The target, a Vta1/callose synthase N-terminal domain-containing protein from sordariomyceta: MASQIPPKLKTADLTRFIIKAAQLEKAKPVISYWCEYWIVNQILSKGLHTGDAETLQYTTTLMEKLERV

The starting binder, a 120-residue nanobody: EVQLVESGGGLVQAGGSLRLSCAASGFTFDNRSVTWYRQAPGKEREWVAAIDDAGYLHYADSVKGRFTISRDNSKNTVYLQMNSLKPEDTAVYYCNVIAEIAPGVYSMYWGQGTQVTVSS

In silico complex, binder last:
């Protein structure tokens, strides 16, 4: 997830949160889950996916991951 | 209750065409991101095409120029027109929608899929 961060999300200053959620995944999985859910909300509420297929695909993949938990 | 139903799949020879439909009930496709995915046996699910919430159209490189996604809001249906089909397009095709189910709360829904088989 962290190694495939869309450029649109880097410009929107979401990289640090994405990386932090990934770092917490094993040790603090509940915190990581809600951080990733917050990231999805930021993408969708700010419309960062609009006009950007890479960001839309990233968001869908992250949402699918979160639904499996 | 949100439901998505795909249809229009079938068996077709290489070079042929199919039109897939994804009909929605329990919500409208207006201003929603709707995406087609496909999954061949033994492979991971692959992103194919999307019409996003502003109406922009997006395609995977493997299908550009051959597939066209469109939306008909009067029928609450999204279409995937597939031309120049190849055996590697053989897969179960799924439609997917992202919906805001409450302010700031988003959910994602999948259909059950429609089989597309392209013979050589």
């Amino acid at each position: 997830m962290a190694s495939q961060i869309p450029p649109k999300l880097k410009t929107a200053d979401l990289t640090r949160f994405i990386i932090k959620a990934a770092q917490l995944e094993k040790a603090k999985p509940v915190i990581s889950y809600w951080c990733e859910y917050w990231i999805v909300n930021q993408i969708l509420s700010k419309g960062l996916h609009t006009g950007d297929a890479e960001t839309l695909q990233y968001t869908t993949t992250l949402m699918e991951k979160l639904e499996r938990v | 209750e949100v439901q998505l139903v795909e249809s229009g799949g079938g068996l077709v020879q290489a070079g042929g065409s199919l039109r897939l439909s994804c009909a929605a009930s329990g919500f409208t496709f207006d201003n929603r991101s709707v995406t087609w995915y496909r999954q061949a046996p033994g492979k991971e699910r692959e992103w194919v095409a999307a019409i996003d919430d502003a109406g922009y159209l997006h395609y995977a490189d493997s299908v550009k120029g051959r597939f066209t996604i469109s939306r008909d809001n009067s029928k609450n249906t999204v279409y995937l027109q597939m031309n120049s089909l190849k055996p590697e397009d053989t897969a179960v095709y799924y439609c997917n929608v992202i919906a805001e189910i409450a302010p700031g709360v988003y959910s994602m829904y999948w259909g059950q899929g429609t089989q597309v088989t392209v013979s050589s």

The site comprised a helical surface, including target Asn41, Leu44, Thr60, Met63, Glu64 and Glu67, and a loop from target His49 to Asp52. The nanobody's CDR3 covered the helices and its CDR2 met the loop, with framework residues contributing alongside. Numbering runs sequentially along each chain, and residues are the binder's unless marked as the target's. All structures and binding outcomes here are computational estimates, and none was measured.

The mutant p.Tyr56Trp + p.Ile98Thr ranked worse than the starting design, which remained the incumbent. Tyr56 in CDR2 had rested against target Thr50 and Gly51, and Ile98 in CDR3 against target Leu44 and Met63. The mutant could not be placed reliably, but a small polar threonine was plausibly a poor partner for that greasy pair.

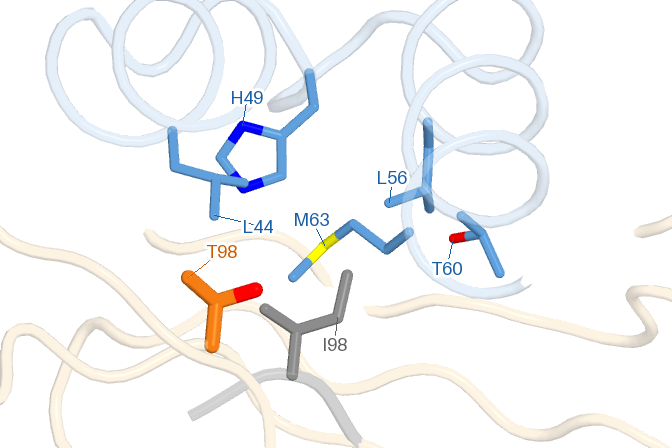
The p.Ile98Thr swap near target Leu44 and Met63, with the old side chain gray, the new one orange and target residues blue. Each close-up shows one of several predicted models, with close polar atoms joined by dashes; the text goes by what most predictions agree on, which may be fewer bonds.

The CDR3 pair p.Tyr106Trp + p.Met108Leu was predicted to improve binding and became the incumbent. Trp106 kept tyrosine's contact with target Leu44 and added a backbone hydrogen bond to target Tyr37. Leu108 lay against target Thr60, Met63 and Glu64, as methionine had, and made a backbone hydrogen bond to target Glu67, while Trp110 gained contact with target Glu64. A broader ring and a less flexible hydrophobe may both have helped.

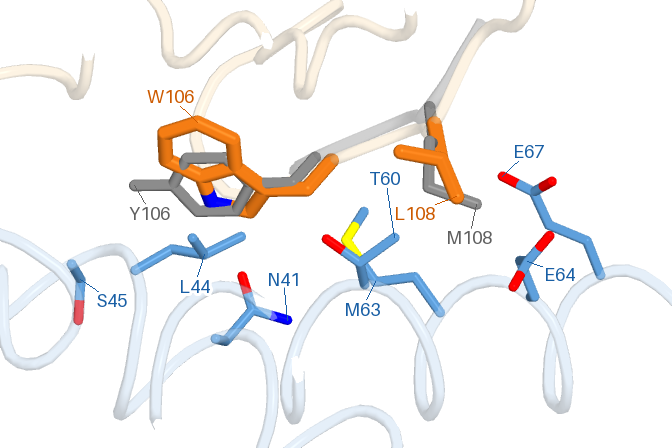
The p.Tyr106Trp and p.Met108Leu swaps with target Asn41, Leu44, Met63 and Glu64.

With p.Ile98Leu + p.Ser107Asp, predicted affinity fell steeply and no dependable pose emerged. Leucine changed the branching of the side chain facing target Leu44 and Met63. Aspartate put a negative charge where serine had grazed target Met63 and Glu67, so poor shape, repulsion or both could have been responsible.

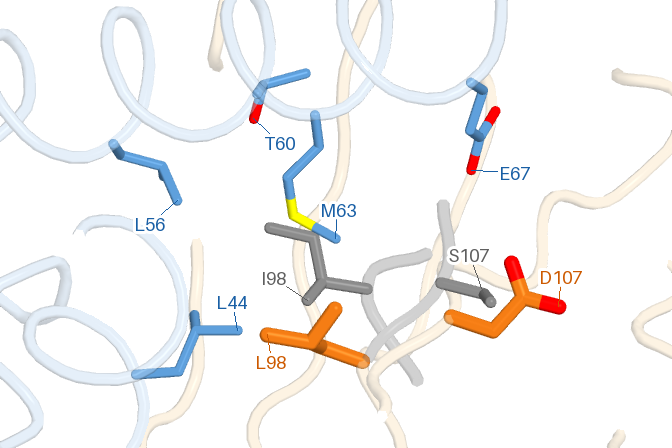
The p.Ile98Leu and p.Ser107Asp swaps near target Leu44, Met63 and Glu67.

The mutant p.Gly104His + p.Leu108Arg scored below the incumbent. His104 hydrogen-bonded to target Asn41, which glycine had only brushed, and Arg108 formed a salt bridge with target Glu67. However, position 108 lost target Thr60, Trp110 lost target Glu64, and Trp47 lost target Ala53. The new polar bonds apparently did not repay the lost packing.

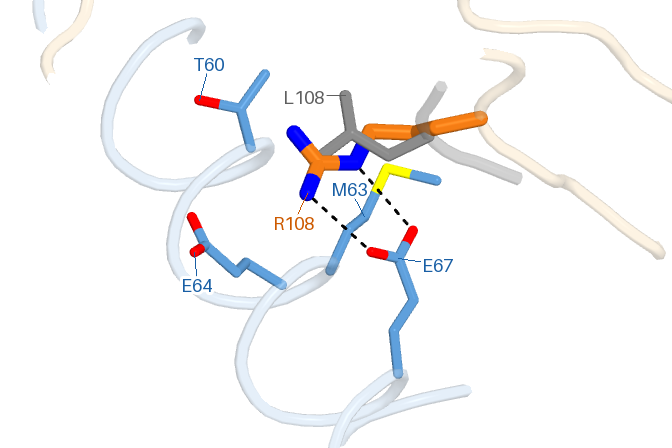
The p.Leu108Arg swap with target Thr60, Met63, Glu64 and Glu67.

Combining p.Asp52Glu + p.Leu108Phe was predicted to impair binding severely. Asp52 in CDR2 had touched target Thr50 and hydrogen-bonded to the backbone of target Gly51, while Leu108 had fitted against the helix carrying target Met63. Both replacements were larger and may have crowded the interface, though the model was too uncertain to show it.

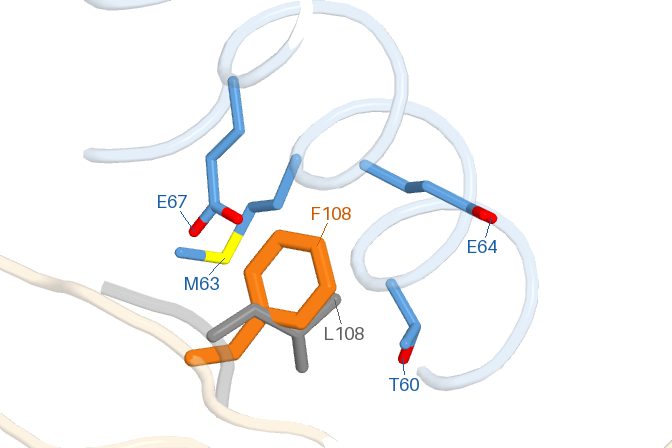
The p.Leu108Phe swap near target Thr60, Met63, Glu64 and Glu67.

The mutant p.Ala50Pro + p.Leu108Asn also ranked far worse. Pro50 made firmer contact with target Leu56 than alanine had, but neighboring Asp52 lost its packing with target Thr50 and Asp53 let go of target His49. Asn108 retained only target Met63. Proline may have distorted CDR2 while the polar amide weakened the helical contact.

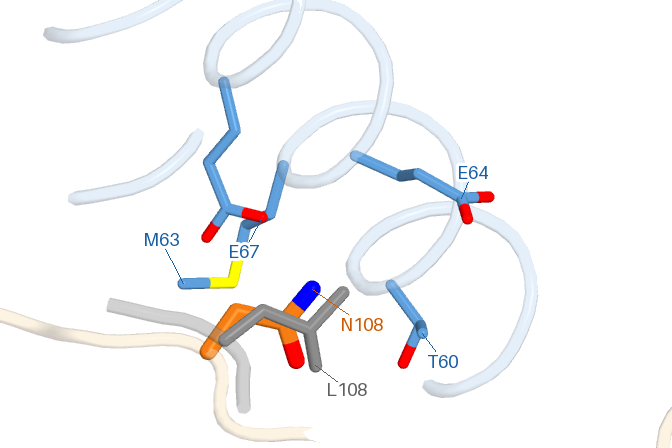
The p.Leu108Asn swap with target Thr60, Met63, Glu64 and Glu67.

Predicted affinity rose with p.Asp53Asn + p.His58Leu, and both CDR2 swaps were carried forward. Asp53 had hydrogen-bonded to target His49, whereas Asn53, whose amide can donate as well as accept, also reached target Thr50. Leu58 gave up histidine's contact with target Asp52 but still covered target Gly51 and Ala53, a small nonpolar surface that probably suited it.

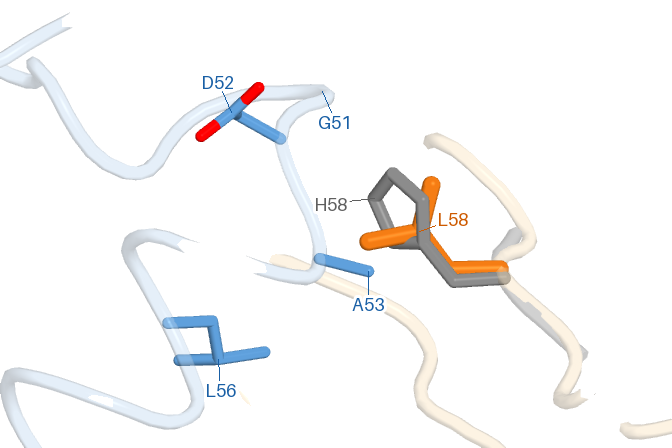
The p.His58Leu swap with target Gly51, Asp52, Ala53 and Leu56.

The mutant p.Val34Ser + p.Ser107Val scored above the incumbent and replaced it. Position 34 in CDR1 had no stable target contact with either side chain, and Val107 only skimmed target Met63, where serine had skimmed target Glu67 too. Ser33 gained a hydrogen bond to target His49, hinting at an indirect effect, but the swapped residues' own contacts did not explain the gain.

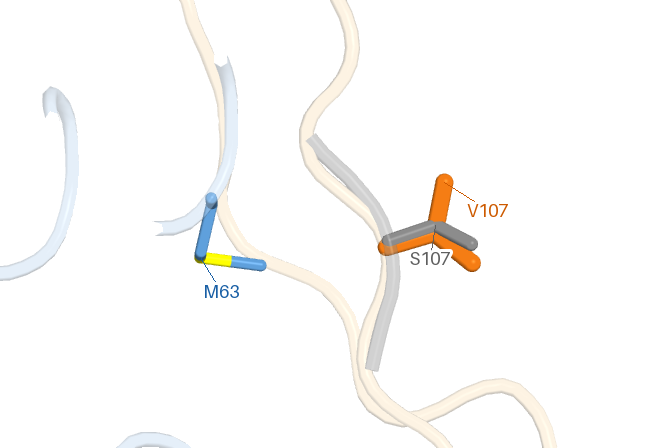
The p.Ser107Val swap beside target Met63.

Introducing p.Tyr56Trp + p.Trp106Ser lowered predicted affinity. In the incumbent, Trp106 lay across target Asn41 and Leu44 and hydrogen-bonded to the former, but serine made only glancing contacts. Trp56 kept target Gly51 without target Thr50, and Ser33 lost its hydrogen bond. Removing the large ring at 106 seemed the likelier cost.

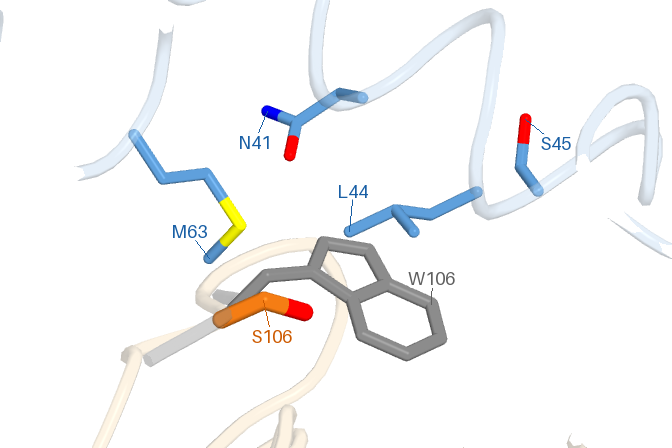
The p.Trp106Ser swap with target Asn41, Leu44, Ser45 and Met63.

The mutant p.Ala54Tyr + p.Ile98Arg scored far below the incumbent and yielded no trustworthy complex. Ala54 had sat at the edge of target Thr50, where tyrosine added considerable bulk. Arginine brought a long, charged side chain to target Leu44 and Met63, presumably a bad match for their nonpolar surface.

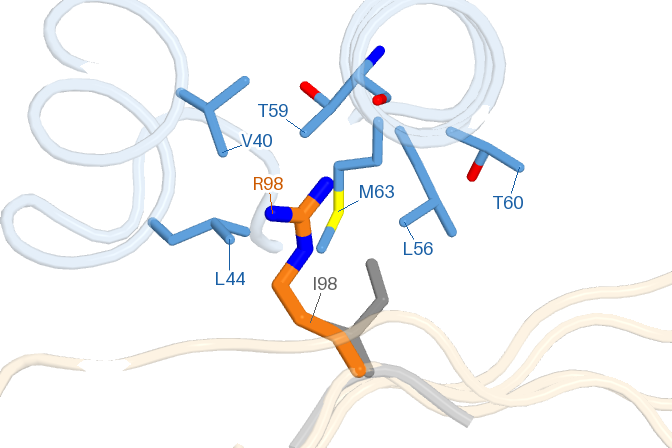
The p.Ile98Arg variant laid onto the earlier design's pose, near target Leu44, Leu56 and Met63.

The pair p.Tyr56Met + p.Leu108Thr was predicted to impair binding. Met56 held target Gly51 but lost target Thr50. Thr108 kept target Met63 and gained hydrogen bonds to target Glu67, yet no longer covered target Thr60 or Glu64, and Trp110 lost its hydrogen bond to the latter. Again, bonding to target Glu67 seemed a poor trade for packing.

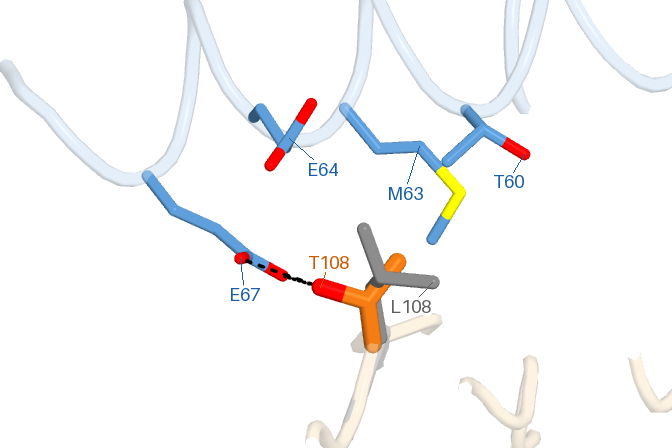
The p.Leu108Thr swap with target Thr60, Met63, Glu64 and Glu67.

For p.Thr35Phe + p.Asp52Leu, predicted affinity dropped sharply. The nanobody adopted a different pose: CDR1 position 35 moved from the fringe of target Leu56 to target Leu44 and Met63, and position 52 left the target loop for target Met63 and Glu67. Leucine cannot make aspartate's side-chain hydrogen bonds, which may have freed CDR2 from the loop.

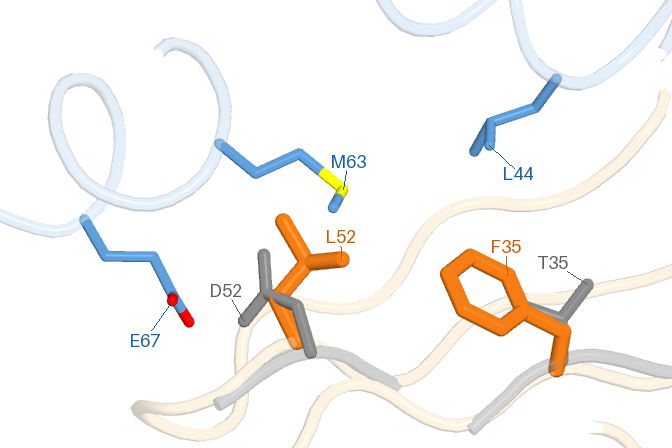
The p.Thr35Phe and p.Asp52Leu swaps with target Leu44, Met63 and Glu67, the old binder laid onto the new pose.

The mutant p.Asp52Arg + p.Ile98Lys ranked much worse, and its placement was uncertain. One long cation replaced the short acid that had bonded to target Gly51, and another replaced the hydrophobe against target Leu44 and Met63. Both ends of the interface were probably disturbed.

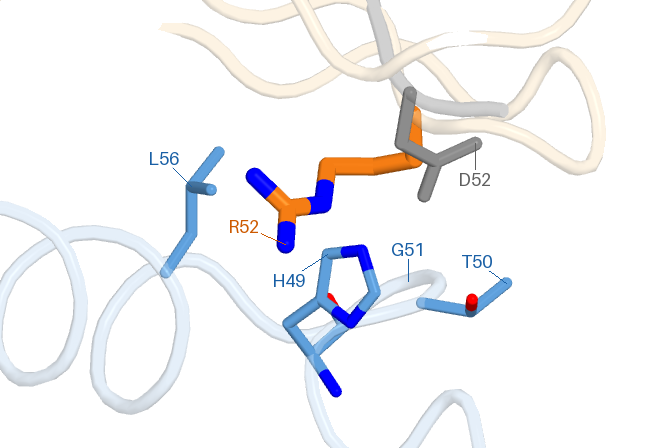
The p.Asp52Arg variant laid onto the earlier design's pose, near target His49, Thr50 and Gly51.

With p.Tyr56Trp + p.Leu58Ile, predicted binding was essentially unchanged, and the incumbent stayed. Trp56 covered target Thr50 and Gly51, and Ile58 covered target Gly51 and Ala53, just as their predecessors had. Elsewhere, Ser33 and Asn53 lost hydrogen bonds while Trp106 gained one to target Ser45. This tolerance suggested that Trp56 had not been the main problem in earlier mutants.

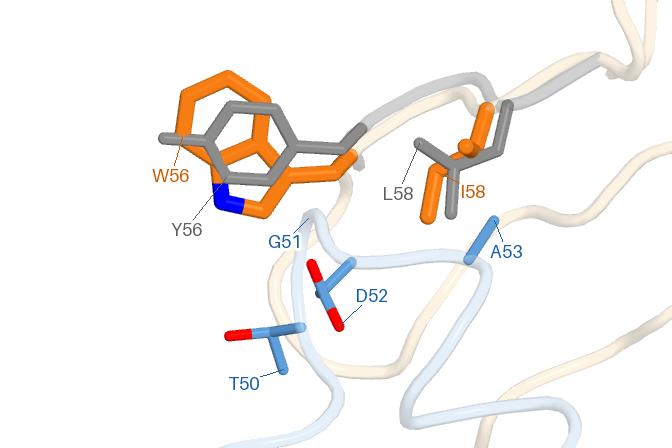
The p.Tyr56Trp and p.Leu58Ile swaps with target Thr50, Gly51, Asp52 and Ala53.

The mutant p.Leu58Asp + p.Trp106Phe scored below the incumbent. Asp58 kept only target Ala53 and brought a negative charge near target Asp52, while Ser33, Trp47 and Asp52 of the binder each lost a contact. Phe106 touched target Leu44 and Ser45 but lost target Asn41, perhaps because it is smaller than tryptophan and lacks the ring NH.

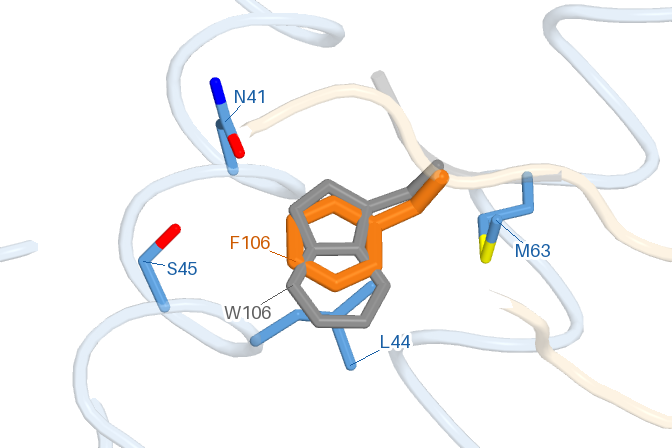
The p.Trp106Phe swap with target Asn41, Leu44, Ser45 and Met63.

Predicted affinity fell far with p.Ile98Asn + p.Val105Met, and no convincing pose was found. Val105 had been only marginally in contact with target Tyr37. Suspicion therefore rested more on Asn98, a polar amide where isoleucine had met target Leu44 and Met63.

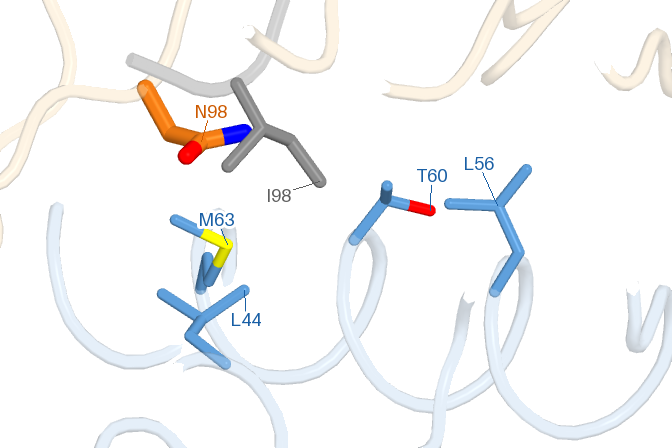
The p.Ile98Asn swap near target Leu44, Leu56, Thr60 and Met63.

The mutant p.Ile98Val + p.Gly104Ile ranked worse. Valine, branched like isoleucine but one carbon smaller, preserved the contacts with target Leu44 and Met63. Ile104 leaned against target Asn41, but its backbone hydrogen bond went to target Tyr37, whereas glycine's had gone to target Asn41. Looser filling at 98 or a stiffer loop at 104 could account for the decline.

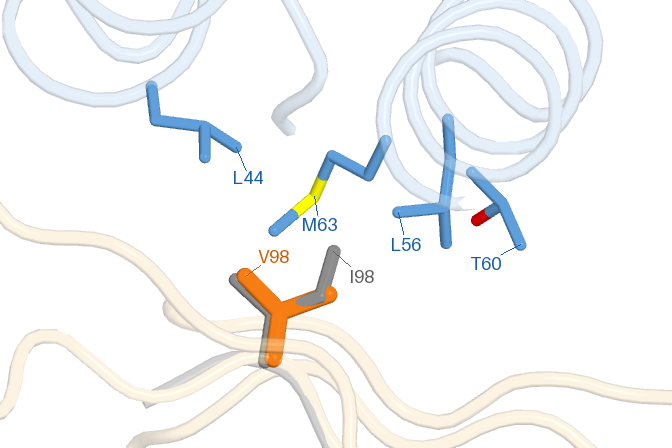
The p.Ile98Val swap with target Leu44, Leu56, Thr60 and Met63.

Together, p.Asn53Arg + p.Asn96Lys were predicted to impair binding greatly. Arg53 lay against target His49 but lacked asparagine's hydrogen bond to target Thr50. At the base of CDR3, where Asn96 had just reached target Thr60, lysine formed a salt bridge with target Glu64. Trp110 lost both its packing and its hydrogen bond there, suggesting that lysine displaced a better partner.

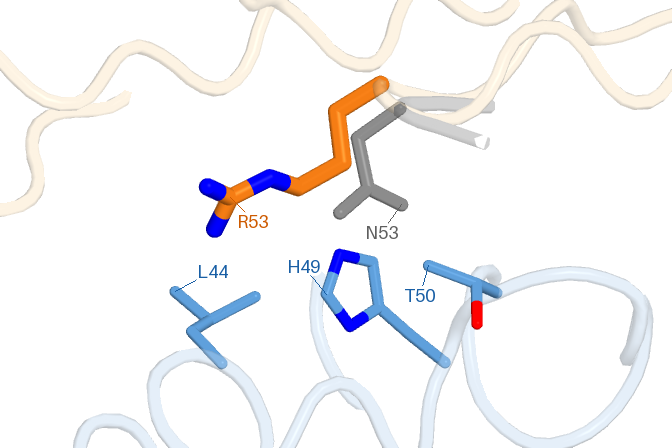
The p.Asn53Arg swap with target Leu44, His49 and Thr50.

The mutant p.Asp52Glu + p.Leu108Val scored below the incumbent. Glu52 preserved aspartate's contacts and added target Leu56. The shorter Val108 kept target Met63 and made a backbone hydrogen bond to target Glu67, but lost target Thr60 and Glu64, which was the likelier cost. That glutamate held the pose here also cast suspicion on Phe108 in the earlier mutant.

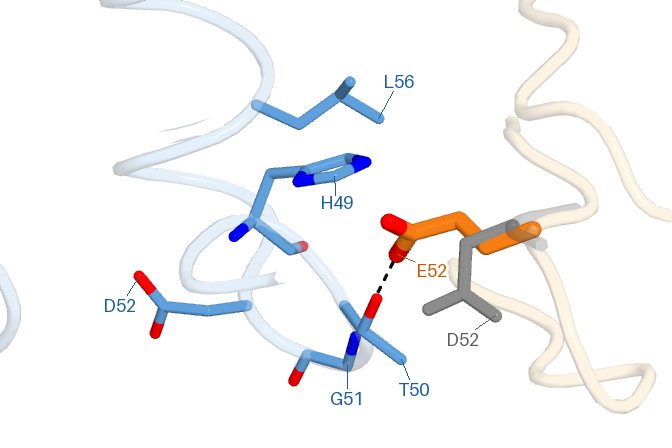
The p.Asp52Glu swap with target His49, Thr50, Gly51 and Leu56.

The best design overall carried p.Val34Ser + p.Asp53Asn + p.His58Leu + p.Tyr106Trp + p.Ser107Val + p.Met108Leu. It ranked far better than the start, with a confidently modelled interface.

Its sequence: EVQLVESGGGLVQAGGSLRLSCAASGFTFDNRSSTWYRQAPGKEREWVAAIDNAGYLLYADSVKGRFTISRDNSKNTVYLQMNSLKPEDTAVYYCNVIAEIAPGVWVLYWGQGTQVTVSS

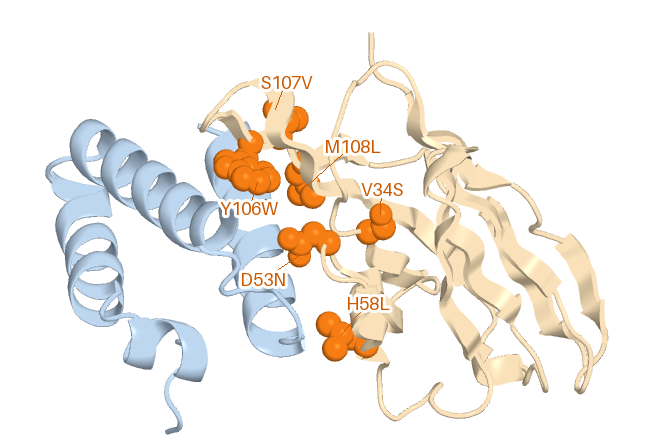
The whole final complex, with the target pale blue, the binder pale orange and side chains that differ from the start as orange spheres.

Since the swaps came in pairs, preferences at single positions remained inferences. On the helices, the predictions favored isoleucine at 98 against target Leu44 and Met63, tryptophan at 106 across target Asn41 and Leu44, and leucine at 108 spanning target Thr60, Met63 and Glu64. They also favored keeping glycine at 104 and leaving Trp110 its access to target Glu64, with framework Tyr37, Arg45 and Trp47 in support. At the target loop, they favored compact hydrogen-bonding residues at 52 and 53, an aromatic at 56 and a branched hydrophobe at 58. They disfavored polar or charged residues at 98 and 108, smaller side chains at 106, and salt bridges or hydrogen bonds to the target's glutamates gained at the expense of close packing.